# Reshaping a helical minibinder against tick salivary cystatin-L2

Target, salivary cystatin-L2 from Ixodes scapularis: ELALRGGYRERSNQDDPEYLELAHYATSTWSAQQPGKTHFDTVVEVLKVETQTVAGTNYRLTLKVAESTCELTSTYNKDTCQANANAAQRTCTTVIYRNLQGEKSISSFECAAA

Starting binder, 86 residues: MSEELEKKLDIIEERLEDVSEWAREMAKENGLSDETKERLEEIAADFARRRASIVEEYEDDEDKAADLVIEAIEELRRQLEEAFNQ

Modelled complex:
């Protein structure tokens, strides 16, 4: 796919801390907004990272997510909010925009059924 | 054949990354008014529209499209410099 058309490019350095931070940002934030949730979701695994360079950057992340041990009444922390041992895992795709000022926003978050 | 085009595509990505990094540093150093934040968003949106228009219009001439996108990136940088100096 030609980068000139503004298509997404898959990144080979998927362990980069920036991508993991974005994954946790999107997963915790989106889950907190979902009706009926009592706990944050957390990232089990980053399956794919794609980026699209615009004026700013779009990140399209494919993730395995699961319910965490952290209640929504607490503060999410990626290092302590572990996935519940028996929680069903789901594959989700999220698009995060980081503007020229570095501010993040979630453009979309969709999950397949477990 | 596509080696020249590949180099131009690399330049495009590199310069957009450079502009984004530079803008982030400028925003961090200066603190931004709401007016300036709105201007930056407008400039980013205008660039996105210009890039899409170029790619669509020059669908059959990718080499020319790449040249025009490079020019658009230079204008993007100029507009951002102007906005930060308001």
């Amino acid at each position: 796919e030609l980068a000139l058309r503004g298509g997404y490019r898959e990144r080979s350095n998927q362990d980069d801390p920036e991508y993991l931070e974005l994954a946790h940002y999107a997963t915790s934030t989106w889950s907190a907004q979902q009706p009926g949730k009592t706990h944050f979701d957390t990232v089990v695994e980053v399956l794919k990272v794609e980026t699209q360079t615009v004026a700013g950057t779009n990140y399209r992340l494919t993730l395995k997510v699961a319910e965490s041990t952290c209640e929504l009444t607490s503060t999410y922390n990626k290092d302590t909010c572990q996935a519940n041992a028996n929680a069903a895992q789901r594959t989700c795709t999220t698009v995060i925009y980081r503007n020229l000022q570095g501010e993040k926003s979630i453009s979309s978050f969709e999950c397949a059924a477990a | 054949m596509s080696e020249e085009l590949e180099k131009k595509l690399d330049i495009i990505e590199e310069r957009l990354e450079d502009v984004s990094e530079w803008a982030r540093e400028m925003a961090k150093e200066n603190g931004l008014s709401d007016e300036t934040k709105e201007r930056l968003e407008e400039i980013a949106a205008d660039f996105a529209r210009r890039r899409a228009s170029i790619v669509e219009e020059y669908e059959d001439d990718e080499d020319k499209a790449a040249d025009l996108v490079i020019e658009a990136i230079e204008e993007l940088r100029r507009q951002l410099e102007e906005a930060f100096n308001q």

The site spans the target's N-terminal segment around Leu4, its Thr53 to Gly56 stretch, and its loop carrying Leu100 and Gln101. Three binder helices meet these patches. All structures and binding outcomes here are computer predictions, not measurements.

Each variant is made from and compared with the reference, the best design so far. Residues belong to the binder unless assigned to the target.

## Around target Leu4 and Thr53

The first variant has alanine in place of Leu16 and leucine in place of Glu62. Computed binding goes down. Leu16 rests on target Thr53, while Glu62 only grazes target Leu4. Shortening Leu16 may sacrifice packing, but the variant has no reliable bound structure to check.

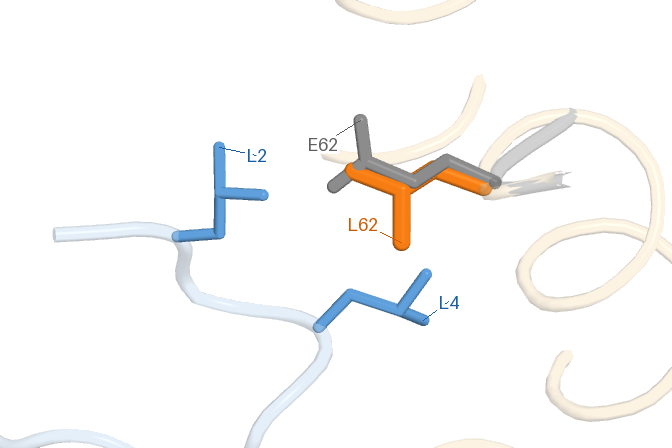
Leucine in place of Glu62, overlaid on the reference pose near target Leu2 and Leu4, with the old side chain gray, the new orange and target residues blue. These views use one predicted model apiece and draw its polar contacts as dashes; the text follows the consensus of the predictions, so the two can differ.

Proline in place of Ser20, with lysine in place of Arg51, is predicted to be tolerated, without advantage, so the reference stays. Lysine loses arginine's hydrogen bonds to the backbone of target Ala3 and Thr53. New contacts may compensate: Pro20 meets target Thr53, and Asp10 forms a salt bridge with target Arg5.

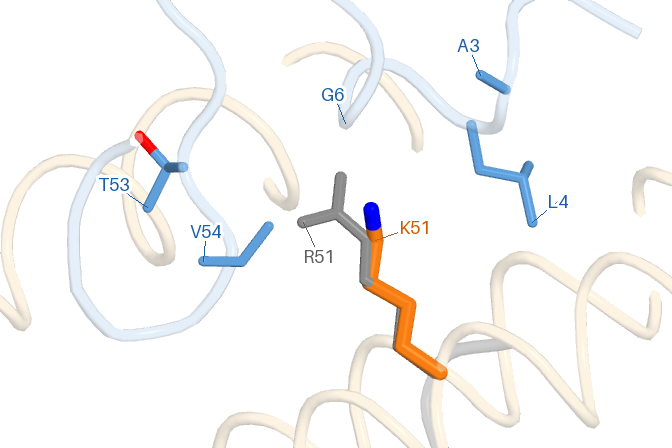
Lysine in place of Arg51, near target Ala3, Leu4 and Thr53.

With isoleucine in place of Val69 and methionine in place of Leu76, the modelled interaction gets stronger, and both mutations enter the reference. Position 69 still touches target Leu4, and position 76 target Ala55. The larger isoleucine and more flexible methionine may fit these nonpolar partners better, though their contributions cannot be separated. Leu9 also gains packing against target Ala3, and Glu13 against target Thr53.

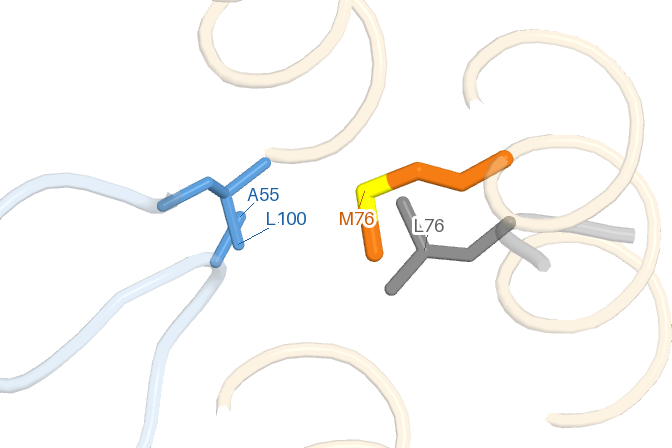
Methionine in place of Leu76, near target Ala55 and Leu100.

## Along the first helix and its neighbours

Aspartate in place of Glu13 and isoleucine in place of Glu17 send computed binding sharply down. Both glutamates form salt bridges with target Arg9 and lie against target Thr53; their replacements merely brush that threonine. Aspartate keeps the charge but probably lacks the reach, while isoleucine has no charge to offer.

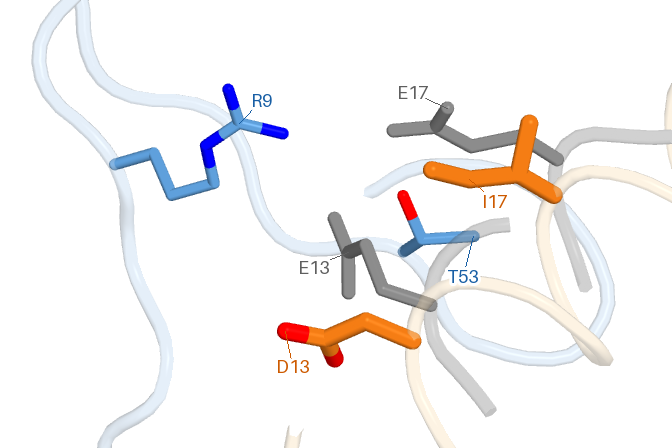
Aspartate in place of Glu13 and isoleucine in place of Glu17, near target Arg9 and Thr53.

Aspartate in place of Glu13, now with glutamate in place of Arg24, is predicted to be severely damaging. In the reference, Arg24 lies near the like-charged target Arg98, so reversing its charge looks attractive. Yet no dependable complex emerges, and the shortened residue 13 may obscure any benefit.

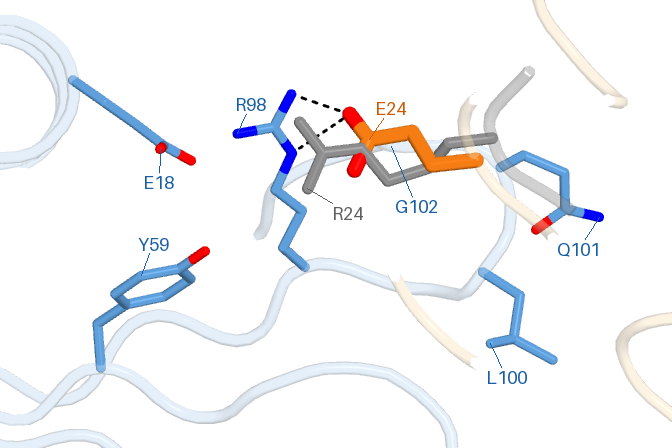
Glutamate in place of Arg24, near target Arg98 and Leu100.

Methionine in place of Ala23 and tyrosine in place of Leu40 make the modelled interaction much weaker. The original residues sit against target Leu100 and Gln101, respectively. Added bulk could crowd this loop, although the variant's placement is uncertain.

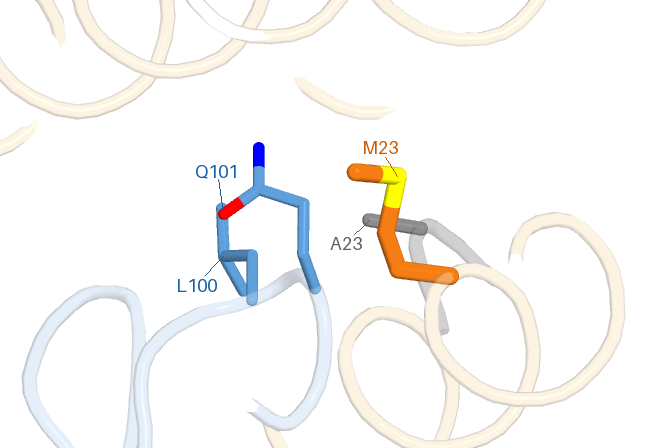
Methionine in place of Ala23, near target Leu100 and Gln101.

Next come methionine in place of Glu13, alanine in place of Arg51 and phenylalanine in place of Val55. Computed binding drops steeply, leaving no trustworthy pose. Methionine cannot keep the salt bridge to target Arg9, nor alanine the side-chain hydrogen bond to target Leu4's backbone. Phenylalanine may also overfill valine's space against target Leu4 and Arg5.

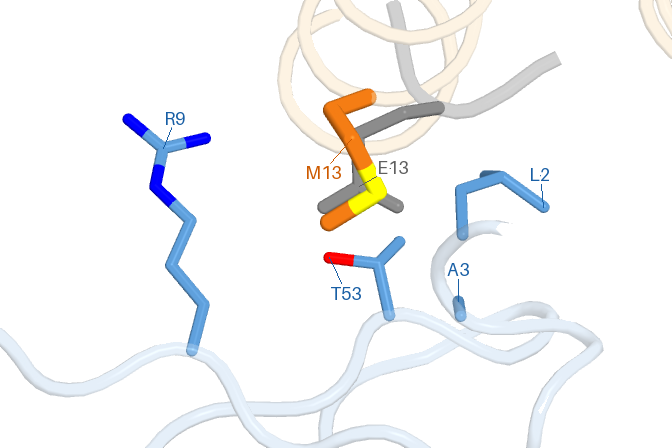
Methionine in place of Glu13, near target Arg9 and Thr53.

With glutamate in place of Ser20 and valine in place of Arg24, the modelled interaction weakens greatly. Position 20 trades a hydrogen bond to target Gly56's backbone for one to target Thr57 and adds packing, while Val24 keeps the backbone bond to target Leu100. Elsewhere, Glu13 loses packing against target Thr53, and Ala27 against target Gln101. These mixed changes do not readily explain so large a fall.

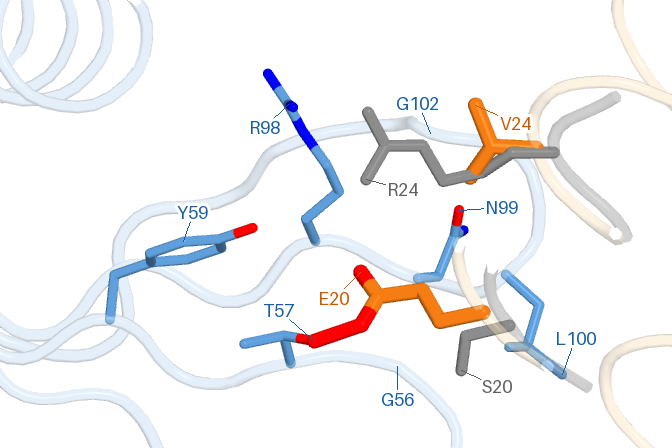
Glutamate in place of Ser20 and valine in place of Arg24, near target Gly56, Thr57 and Leu100.

Proline in place of Arg24, with tyrosine in place of Leu40, is predicted to be highly damaging. Both new residues touch target Leu100, but position 24's backbone hydrogen bond to it disappears, and Glu13 loses its hold on target Thr53. Proline lacks an amide hydrogen and may distort the helix here.

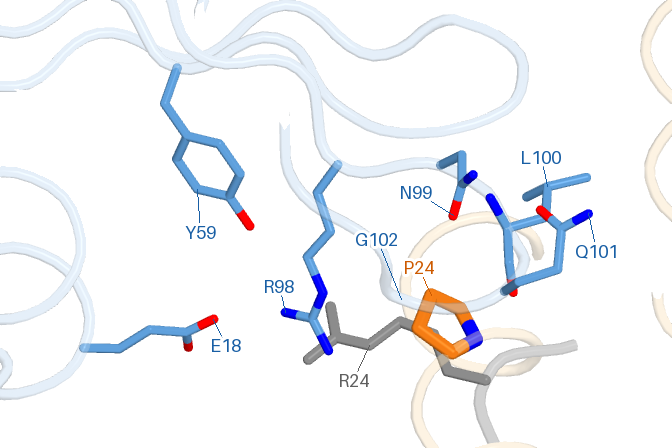
Proline in place of Arg24, near target Arg98, Leu100 and Gln101.

Another variant combines isoleucine in place of Leu16, tyrosine in place of Ala23 and alanine in place of Phe47. Computed binding goes far down, and the bound arrangement is unresolved. Isoleucine's branching may disturb packing against target Thr53 and Val54, and tyrosine may crowd target Leu100. Phe47 hardly reaches target Ala55 but could support the binder's fold.

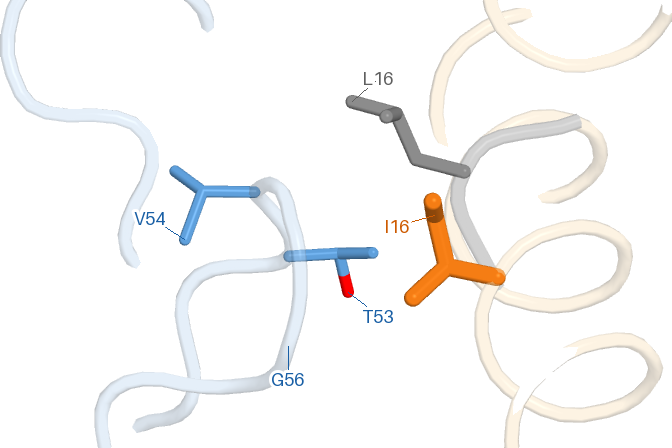
Isoleucine in place of Leu16, near target Thr53 and Val54.

Leucine in place of Ser20, with isoleucine in place of both Arg24 and Arg51, leaves the modelled interaction far weaker. These nonpolar side chains cannot reproduce the hydrogen bonds from Ser20 and Arg51 to the backbone of target Gly56 and Leu4. Without a credible complex, the cause stays open.

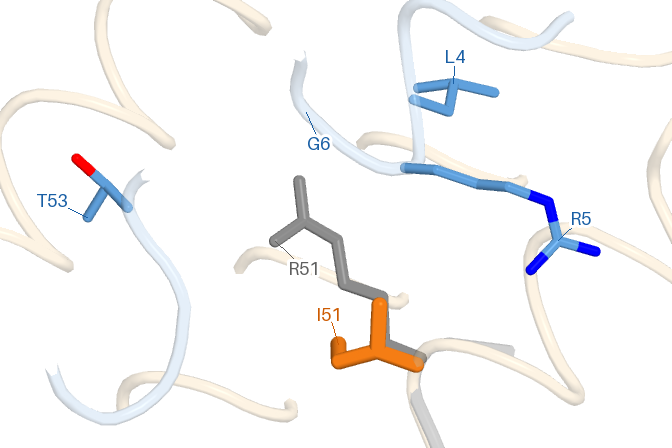
Isoleucine in place of Arg51, overlaid on the reference pose near target Leu4 and Arg5.

## The second and third helices

Aspartate in place of Glu41, glutamine in place of Glu62 and glycine in place of Ala65 are together predicted to be advantageous, and all are carried forward. Glu41 sits near target Glu103 and Glu62 near target Glu1, so the mutations plausibly ease repulsion. The shorter Asp41 hydrogen-bonds to target Asn99, while neutral Gln62 stays against target Leu4. Gly65, like alanine, scarcely meets that leucine. Ala44 gains contact with target Leu100.

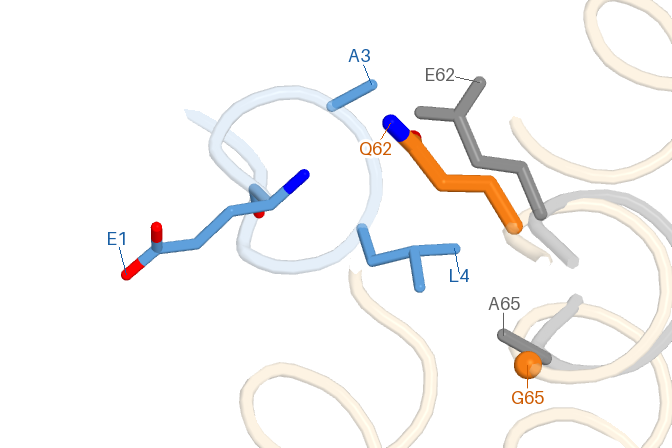
Glutamine in place of Glu62 and glycine in place of Ala65, near target Glu1 and Leu4.

With methionine in place of Leu16, serine in place of Asp41 and glutamate in place of Tyr58, computed binding falls heavily. Leu16's fit against target Thr53 and Val54 and Asp41's bond to target Asn99 may both suffer; Tyr58 only skims target Leu4. The variant cannot be placed reliably enough to tell.

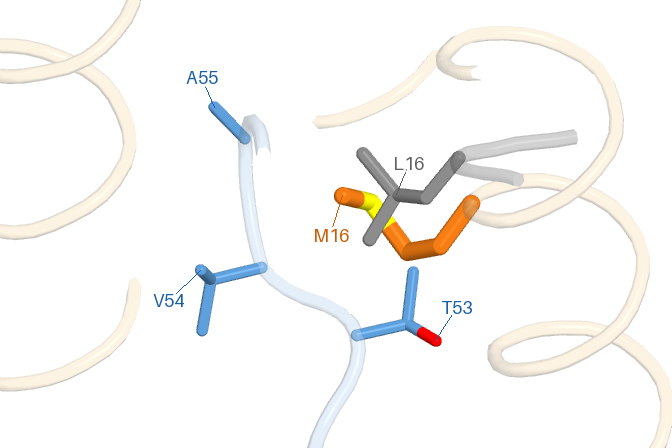
Methionine in place of Leu16, near target Thr53, Val54 and Ala55.

## Between target Gly56 and Leu100

Valine in place of Ser20 and serine in place of Ala23 raise computed binding, giving a new reference. Val20 exchanges serine's hydrogen bond for packing against target Gly56 and Leu100. Ser23 stays against that leucine and adds a hydrogen bond to its backbone. Arg24 now also bonds to target Thr57 and the backbone of target Arg98 and Asn99, suggesting that the compact pair seats the helix better.

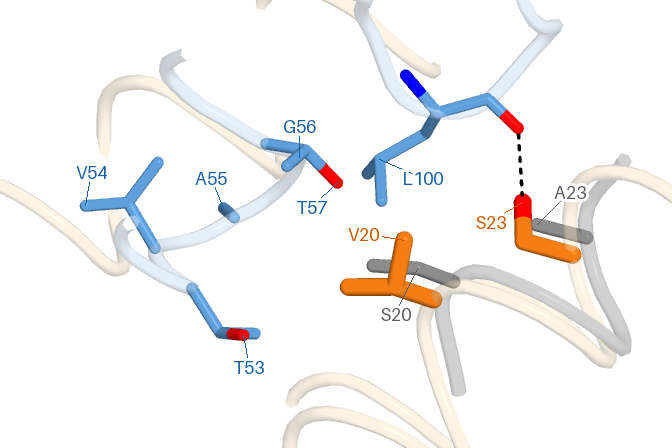
Valine in place of Ser20 and serine in place of Ala23, near target Gly56 and Leu100.

Aspartate in place of Glu17, valine in place of Ala27 and asparagine in place of Ala44 weaken the modelled interaction drastically. No convincing pose remains. Aspartate may fall short of target Arg9, while the larger residues may not fit where the alanines meet target Gln101 and Leu100.

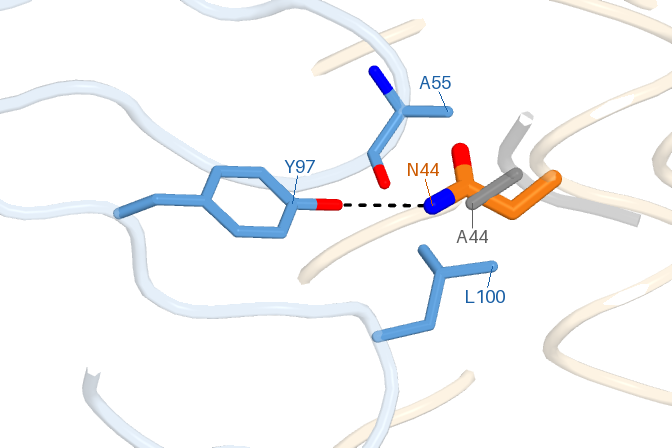
Asparagine in place of Ala44, near target Ala55, Tyr97 and Leu100.

With leucine in place of Arg24 and alanine in place of Arg49, computed binding is essentially unchanged, and the reference stands. Leu24 gives up arginine's hydrogen bonds but leans on target Gln101 and removes a like charge near target Arg98, perhaps an even trade. Position 49 has no consistent target contact either way.

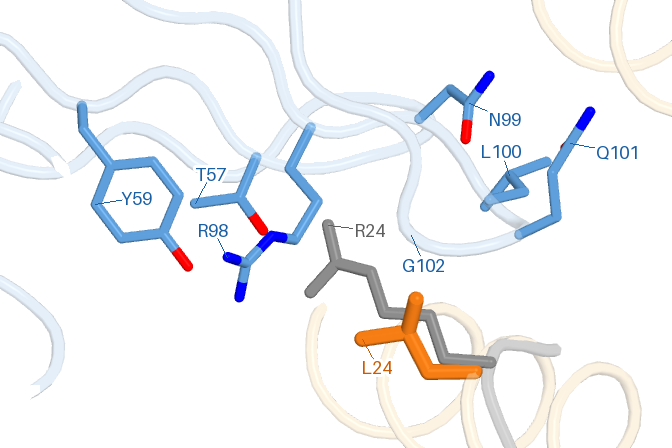
Leucine in place of Arg24, near target Thr57, Arg98 and Gln101.

## The target's N-terminal segment

Alanine in place of Ser23, leucine in place of Val55 and glutamate in place of Gln62 are predicted to be very damaging. Ala23 loses the hydrogen bond to target Leu100. Val55 touches target Leu2, Leu4 and Arg5, whereas Leu55 keeps only the first. Glu62 bonds to target Leu2's backbone but returns negative charge beside target Glu1. Leu9 also leaves target Ala3 and Leu4, suggesting a less favorable arrangement of this segment.

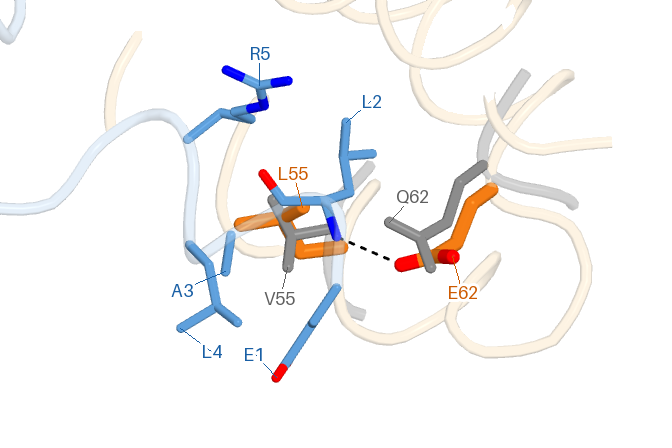
Leucine in place of Val55 and glutamate in place of Gln62, near target Glu1, Leu2 and Leu4.

## The whole interface

The best design carries Val20, Ser23, Asp41, Gln62, Gly65, Ile69 and Met76. Its predicted binding is far stronger than the starting binder's, and its interface is modelled with confidence.

Final binder: MSEELEKKLDIIEERLEDVVEWSREMAKENGLSDETKERLDEIAADFARRRASIVEEYEDDQDKGADLIIEAIEEMRRQLEEAFNQ

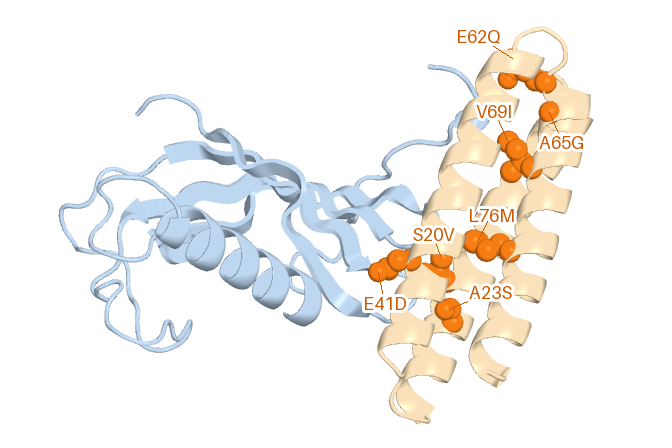
The final complex, with the target pale blue, the binder pale orange and side chains that differ from the start as orange spheres.

Because the mutations come in groups, preferences at single positions remain inferences. Around target Leu4, the predictions favor aliphatic packing from Leu9, Val55 and Ile69, a neutral Gln62, and a long basic side chain at 51. Along target Thr53 to Gly56, they favor nonpolar Leu16, Val20, Phe47 and Met76, with full-length glutamates at 13 and 17 reaching target Thr53 and Arg9.

At the target's Leu100 loop, they favor small residues at 23, 27 and 44, leucines at 40 and 80, hydrogen bonds from Ser23 and Asp41, and Lys37 paired with target Glu103. Position 24 accepts arginine or leucine. The predictions argue against shortening glutamates 13 and 17, replacing Leu16, enlarging Val55, crowding the target's Leu100 loop, or placing acidic groups close to target Glu1 and Glu103.